# A minibinder at the surface of a Bacteroidota excisionase family protein

## The starting interface

The starting design was a 92-residue minibinder that rested mainly on its second and fourth helices against an excisionase family DNA-binding protein from Bacteroidota.

Target sequence: MADGRTVQITSFSKEMSTQEAAELLVVSRSHLVKLLEMGKIPYRKVGAHRRVLLEDVRKYEITLRKIRKKTLDKLSREAQEIGLGY

Starting binder sequence: HNLLHELEGMGAGEILDRFFAELEILLKILKKDGSEKSIKKILKIVNIYIKVFERKLKKRPESFRKENQPHLDAMKNFKKFIERALKRVEAQ

Co-folded model of the target and the binder:
Amino acid sequence: MADGRTVQITSFSKEMSTQEAAELLVVSRSHLVKLLEMGKIPYRKVGAHRRVLLEDVRKYEITLRKIRKKTLDKLSREAQEIGLGY
Amino acid sequence: HNLLHELEGMGAGEILDRFFAELEILLKILKKDGSEKSIKKILKIVNIYIKVFERKLKKRPESFRKENQPHLDAMKNFKKFIERALKRVEAQ
């Protein structure tokens, strides 16, 4: 039970509401909640509210950027093959 | 049918998530059915995504726009590949 000490020390591990996390990702709150329910971003419940760490939201963004780049690279190669007609 | 209306109600991050979820399906259709009709349909879909995403980015801070410009560029590059495929089919 180091909750008070942890909260004060972990300003770099800021907890945020689902609304705040949604604003960072530029999605609706309902979309953010869907991501949490799918297990894409770790969260904890504090009473009726869900809390997420800023670091976990940032990690999710990094993971998304990597997956999207790989997908685009794959699609660019496949689209090039269609266009070239070898 | 109502893709434009749906996307206009989304944030930029949601639009990206949806685009990438649909993109693999659209490419599979293109590879399996390279008909002029299918290529034109895919091009319309991609154009709607580009139009809405670009408009949403203009409403965001410069740092967000810069971070997401590669996504917009990638959409436009995919559009160019679709346009080349359409030209090949039309030339036949």
């Amino acid at each position: 039970m180091a909750d008070g000490r942890t909260v004060q020390i972990t300003s770099f591990s800021k907890e945020m509401s689902t609304q705040e996390a949604a604003e960072l990702l530029v999605v609706s709150r309902s979309h953010l909640v869907k991501l949490l329910e799918m297990g894409k971003i770790p969260y904890r419940k504090v009473g009726a509210h869900r809390r997420v760490l800023l670091e976990d939201v940032r990690k999710y963004e990094i993971t998304l950027r990597k997956i999207r780049k790989k997908t685009l690279d794959k699609l660019s190669r496949e689209a090039q093959e269609i266009g070239l007609g070898y | 049918h109502n893709l434009l209306h749906e996307l206009e109600g989304m944030g930029a991050g949601e639009i990206l998530d949806r685009f990438f979820a649909e993109l693999e399906i659209l490419l599979k259709i293109l590879k399996k059915d390279g008909s002029e009709k299918s290529i034109k349909k895919i091009l319309k879909i991609v154009n709607i995504y580009i139009k809405v995403f670009e408009r949403k980015l203009k409403k965001r801070p410069e740092s967000f726009r810069k971070e997401n410009q590669p996504h917009l560029d990638a959409m436009k590059n995919f559009k160019k590949f679709i346009e080349r495929a359409l030209k090949r089919v039309e030339a036949q």

All structures and binding effects described here were model predictions, and experiments might show otherwise.

Binder Gly13, Glu14, Arg60 and Phe64 gathered around the target's Val26–Ser28 loop. Binder Asp17 and Glu67 formed salt bridges with target Arg68 and Arg65, respectively, while binder leucines and phenylalanines covered the target helix bearing Leu72 and Leu75. Each design was made from, and compared with, the best so far, called the incumbent. All changes were in the binder.

## Helices 2 and 4 near target His31 and Arg68

The change p.Glu14Leu replaced a glutamate that lay against target Val27 and His31 and hydrogen-bonded to the Ser28 backbone. Our calculations indicated that it disfavored complex formation, and the starting design remained the incumbent. No reliable binding arrangement emerged. Leucine offers a nonpolar surface but cannot accept a hydrogen bond through its side chain, which may have been the cost.

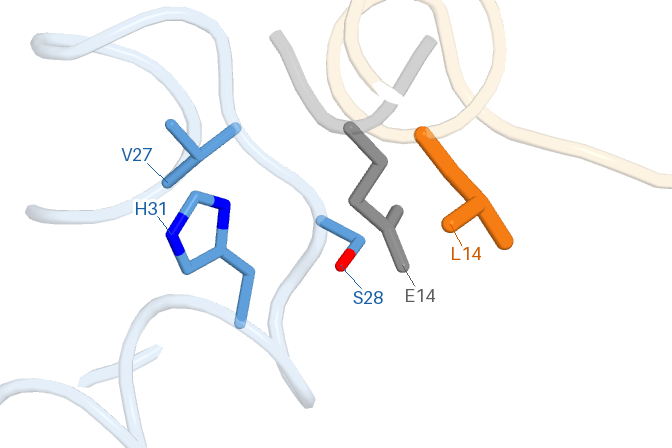
The p.Glu14Leu change beside target Val27, Ser28 and His31, with the old side chain gray, the new one orange and target residues blue. Dashes in these pictures mark polar contacts in a single prediction; the discussion ignores those that don't recur across predictions.

In helix 4, p.Asn68His altered a residue with no consistent target contact. With this change, binding was predicted to strengthen greatly, and the design became the incumbent. His68 only grazed target Arg68, but the binder shifted. Its Gly13 backbone now hydrogen-bonded to that arginine and its Phe20 reached target Leu75, while the hydrogen bond from binder Asp17 to target His31 disappeared. The benefit probably came from this reseating more than from the histidine's own contact.

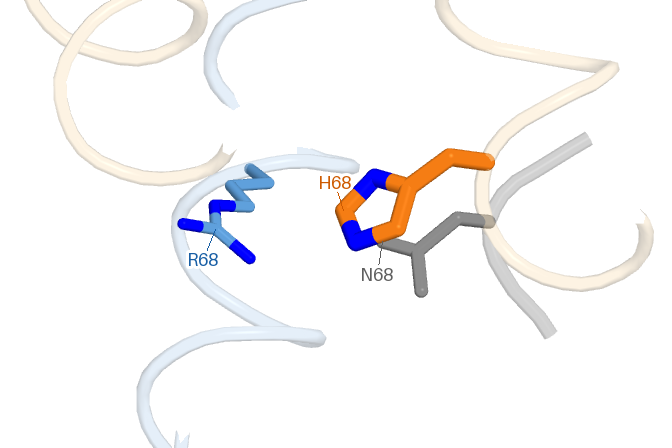
The p.Asn68His change beside target Arg68.

One design combined p.Asp17Glu with p.Phe78Trp. Asp17 had formed the salt bridge to target Arg68, and Phe78 had nestled among target Leu72, Leu75, Ser76 and Ala79. As modelled, the pair fell far short of the incumbent in binding and was discarded. The binder found no dependable placement. A longer acid could have misaligned the salt bridge, or the larger ring could have crowded the target helix, but the effects were not separable.

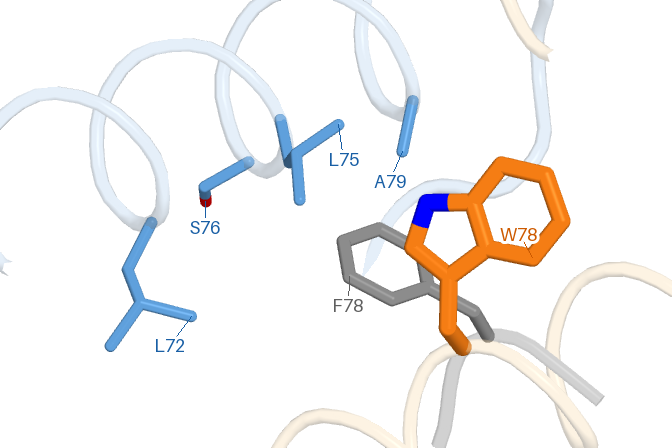
The p.Phe78Trp change with target Leu72, Leu75, Ser76 and Ala79.

The same p.Asp17Glu change was also paired with p.Phe64Met, which replaced a ring resting on target Val26. In this variant, the binder's predicted hold was much weaker, and neither change was kept. Its position on the target was again uncertain. Glu17 was the shared suspect, although it was never tested alone, and exchanging a rigid ring for flexible methionine might also have mattered.

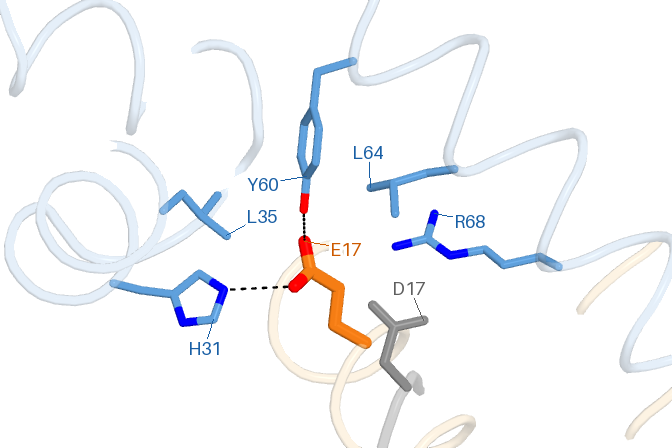
The p.Asp17Glu change with target His31, Leu35, Tyr60, Leu64 and Arg68.

## The contact face of helix 2

The change p.Gly13Ala added a methyl group where the binder backbone hydrogen-bonded to target Arg68. Calculations indicated that it strongly favored complex formation, making this design the incumbent. Ala13 sat against target Val26 and restored the starting design's backbone-to-backbone hydrogen bond with it, while binder His71 gained contact with target Arg68 and Leu72. Alanine probably steadied the helix and filled a small space beside the valine.

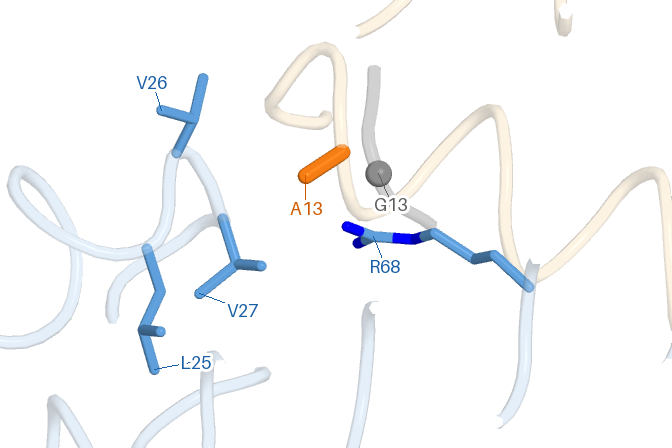
The p.Gly13Ala change with target Leu25, Val26, Val27 and Arg68.

Further along, p.Leu23Arg put a charge in place of a leucine that touched target Leu75. Binding was expected to persist essentially unchanged, so the incumbent stayed. Arg23 still lay against Leu75 and added a salt bridge to target Glu78, but binder Phe20 lost contact with target Arg68 and Leu72. The gain and losses may have cancelled.

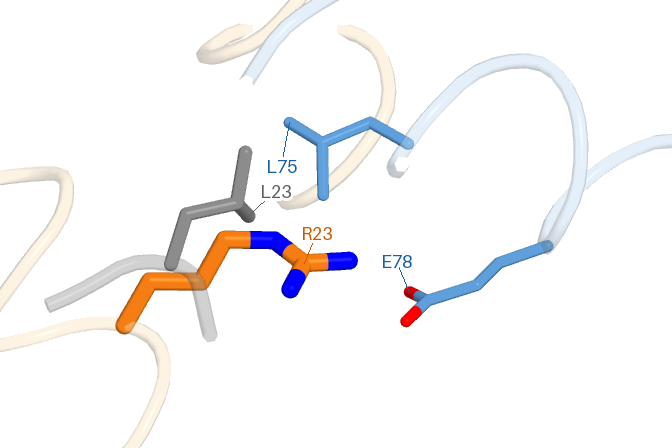
The p.Leu23Arg change with target Leu75 and Glu78.

With p.Ala13Arg, a long cationic side chain replaced the methyl group against target Val26. This design greatly underperformed the incumbent in predicted binding and was dropped. Arg13 kept the Val26 contacts, hydrogen-bonded to the backbone of target Leu24 and Leu25, and formed a salt bridge with target Glu61. However, it also approached target Arg65 and Arg68, and repulsion plausibly outweighed the added bonds.

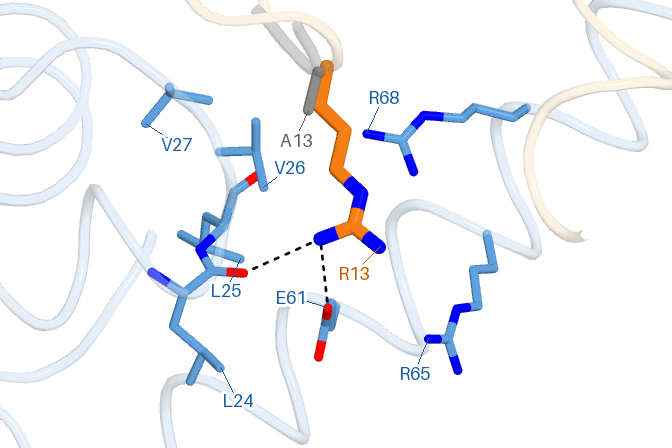
The p.Ala13Arg change among target Leu24 to Val27, Glu61, Arg65 and Arg68.

The change p.Leu16Tyr enlarged a side chain that leaned on target Arg68. The variant's computed hold on the target was much weaker, and Leu16 was retained. Tyr16 still touched the arginine, but binder Phe20 no longer did, and new contacts farther away did not compensate. The ring may have been too bulky for the space.

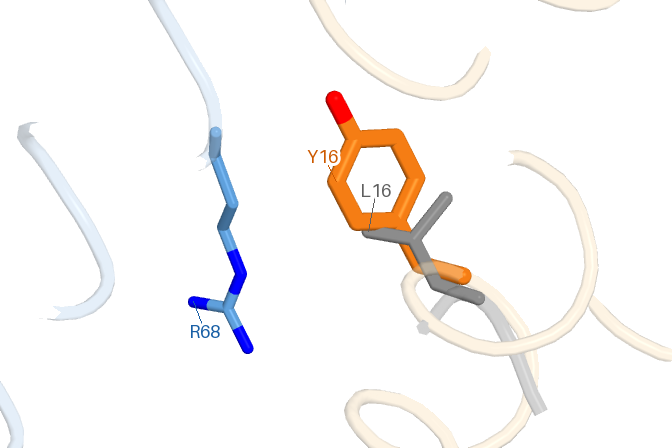
The p.Leu16Tyr change beside target Arg68.

Next door, p.Asp17Val removed the carboxylate paired with target Arg68. Our calculations indicated that this strongly disfavored complex formation, and it was not adopted. No trustworthy complex was obtained. Valine cannot form the salt bridge and suits helices poorly. Together with the glutamate designs, this suggested that both charge and reach mattered here.

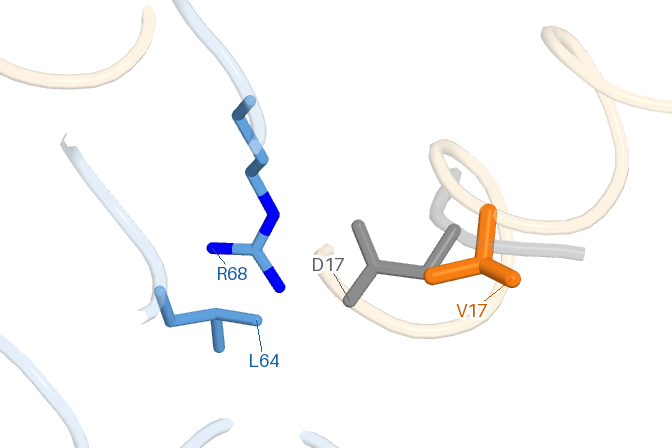
The p.Asp17Val change with target Leu64 and Arg68.

Another design joined p.Leu16Val to p.Leu23Arg, replacing the leucines that touched target Arg68 and Leu75, respectively. With both applied, binding was predicted to strengthen, and the pair entered the incumbent. Val16 only brushed Arg68, while Arg23 lay against target Leu75 and Tyr86 without the Glu78 salt bridge. Binder Phe20 again lost target Arg68 and Leu72. Since Arg23 alone had been neutral, the gain pointed to Val16, at least in this pairing, perhaps because it left more room near the target arginine.

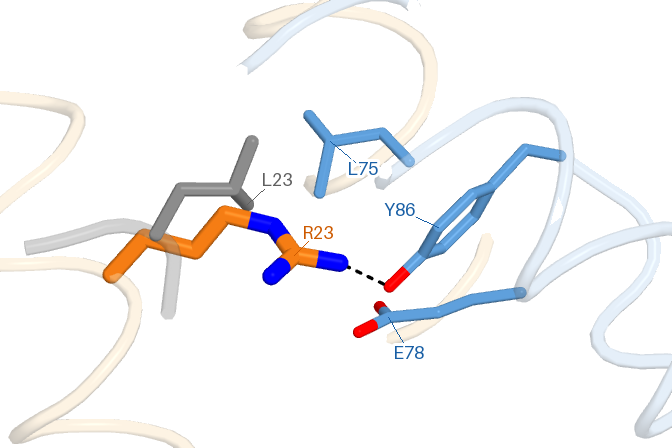
The p.Leu23Arg change with target Leu75, Glu78 and Tyr86.

## The interface margins and the target's Val26 loop

The change p.Phe19Tyr added a hydroxyl to a ring that made no lasting target contact. This design roughly matched the incumbent in modelled binding and was not carried forward. Tyr19 also stayed clear of the target, which probably explained the tolerance, although binder Phe20 gained contact with target Leu75.

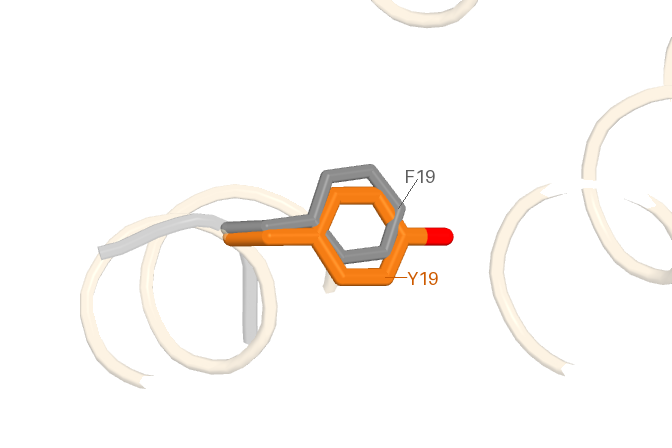
The p.Phe19Tyr change, with no target residue near enough to draw.

In the loop before helix 2, p.Gly11Tyr replaced a glycine that skimmed target Val26, Val27 and Ser28. The variant's predicted grip was far weaker, and the glycine stayed. The model could not place the binder reliably. Tyrosine may have obstructed the close approach of the two loops or restricted a backbone turn that glycine allowed.

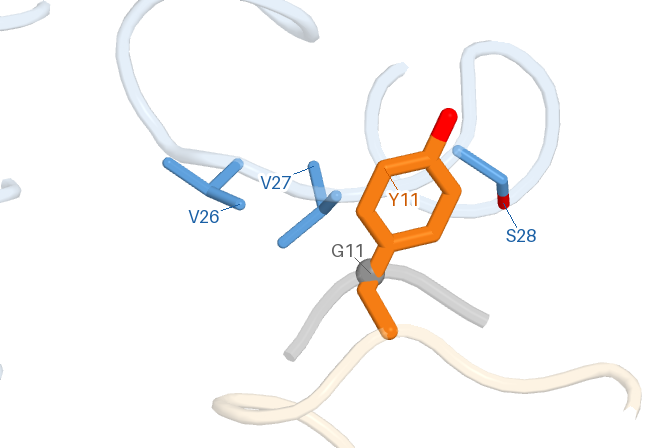
The p.Gly11Tyr change with target Val26, Val27 and Ser28.

The adjacent change, p.Ala12Tyr, enlarged a residue in marginal contact with target Val26. Calculations indicated that it heavily disfavored complex formation, leaving the incumbent in place. No well-defined binding mode remained, suggesting that the start of helix 2 had too little room for an aromatic ring.

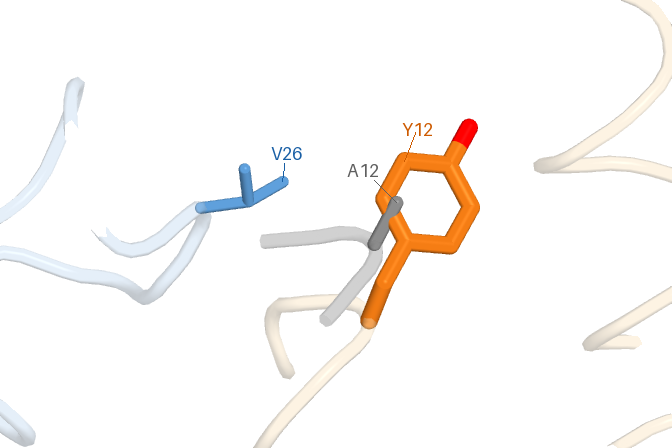
The p.Ala12Tyr change beside target Val26.

The change p.Ile29Lys introduced a charge at a helix 2 position with no regular target contact. Binding was expected to remain about the same, and the change was not retained. Lys29 likewise made no steady contact, and its flexible side chain could probably reach solvent. A hydrogen bond from binder Arg84 to the backbone of target Leu84 was lost at little apparent cost.

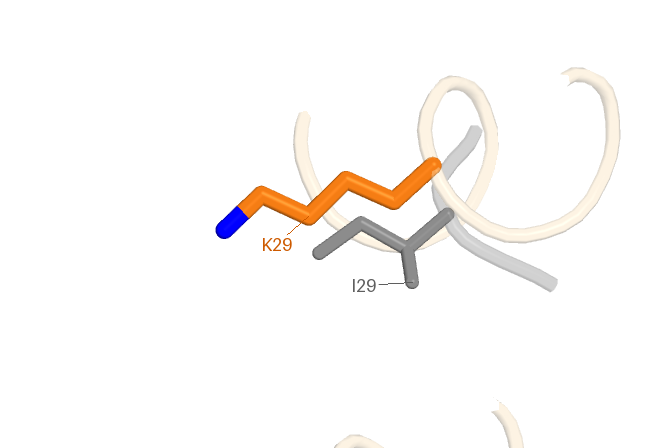
The p.Ile29Lys change, with no target residue within drawing range.

The reversion p.His68Asn removed the histidine that lightly touched target Arg68. This design underperformed the incumbent in predicted binding, so His68 was kept. Asn68 had no stable target contact, and binder Arg84 lost its bond to target Leu84. That bond had also vanished in the neutral Lys29 design, so the contacts did not fully explain the preference for histidine.

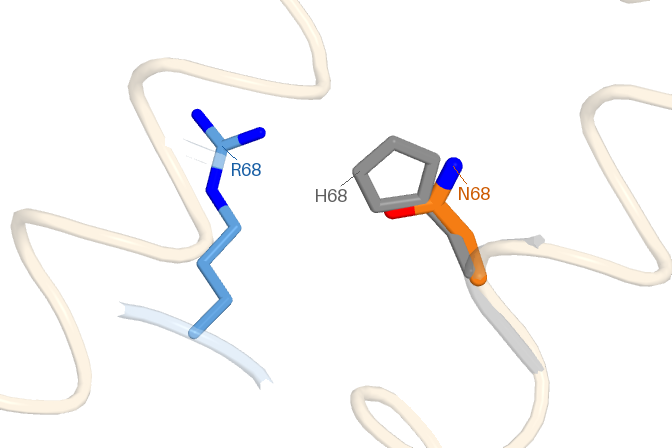
The p.His68Asn change beside target Arg68.

The change p.Glu14His replaced the glutamate that lay against target Val27 and His31 and now hydrogen-bonded to both the backbone and side chain of Ser28. The variant's computed hold was far weaker, and it was set aside. As with leucine, no credible placement emerged. Neither substitute, it seemed, could reproduce the carboxylate's hydrogen bonding to the loop.

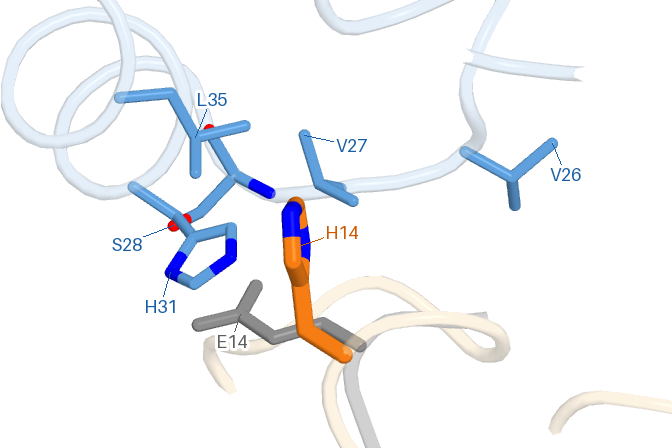
The p.Glu14His variant laid onto the earlier design's pose, with target Val26, Val27, Ser28, His31 and Leu35.

## The assembled interface

The best design carried p.Gly13Ala, p.Leu16Val, p.Leu23Arg and p.Asn68His. It was predicted to bind far better than the starting design, with a confidently modelled interface.

Final binder sequence: HNLLHELEGMGAAEIVDRFFAEREILLKILKKDGSEKSIKKILKIVNIYIKVFERKLKKRPESFRKEHQPHLDAMKNFKKFIERALKRVEAQ

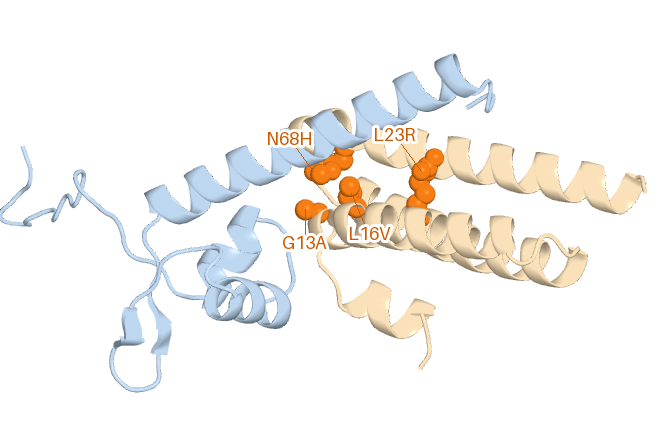
The whole final complex, with the target pale blue, the binder pale orange and side chains differing from the start as orange spheres.

The predictions favored a close fit to the target's Val26–Ser28 loop, with small binder residues at 11 and 12, alanine at 13 and a hydrogen-bonding glutamate at 14. Binder Arg60 and Phe64 also covered Val26. The target's basic patch was met by acids, with binder Asp17 paired to Arg68 and binder Glu67 to Arg65. Nearby, the models preferred histidine at binder position 68 and, alongside Arg23, compact valine at 16.

Farther along, binder Phe20, His71 and Arg23 supplied rings and a long side chain against target Thr71, Leu72 and Leu75. Binder Asn77, Phe81 and Arg84 engaged the target's Leu84–Tyr86 tail, although these three were never varied. Binder positions 19 and 29 tolerated the more polar residues tried.

The predictions argued against bulky rings at binder positions 11, 12 and 16, a large cation at 13 near the target arginines, and replacement of the carboxylates at 14 and 17.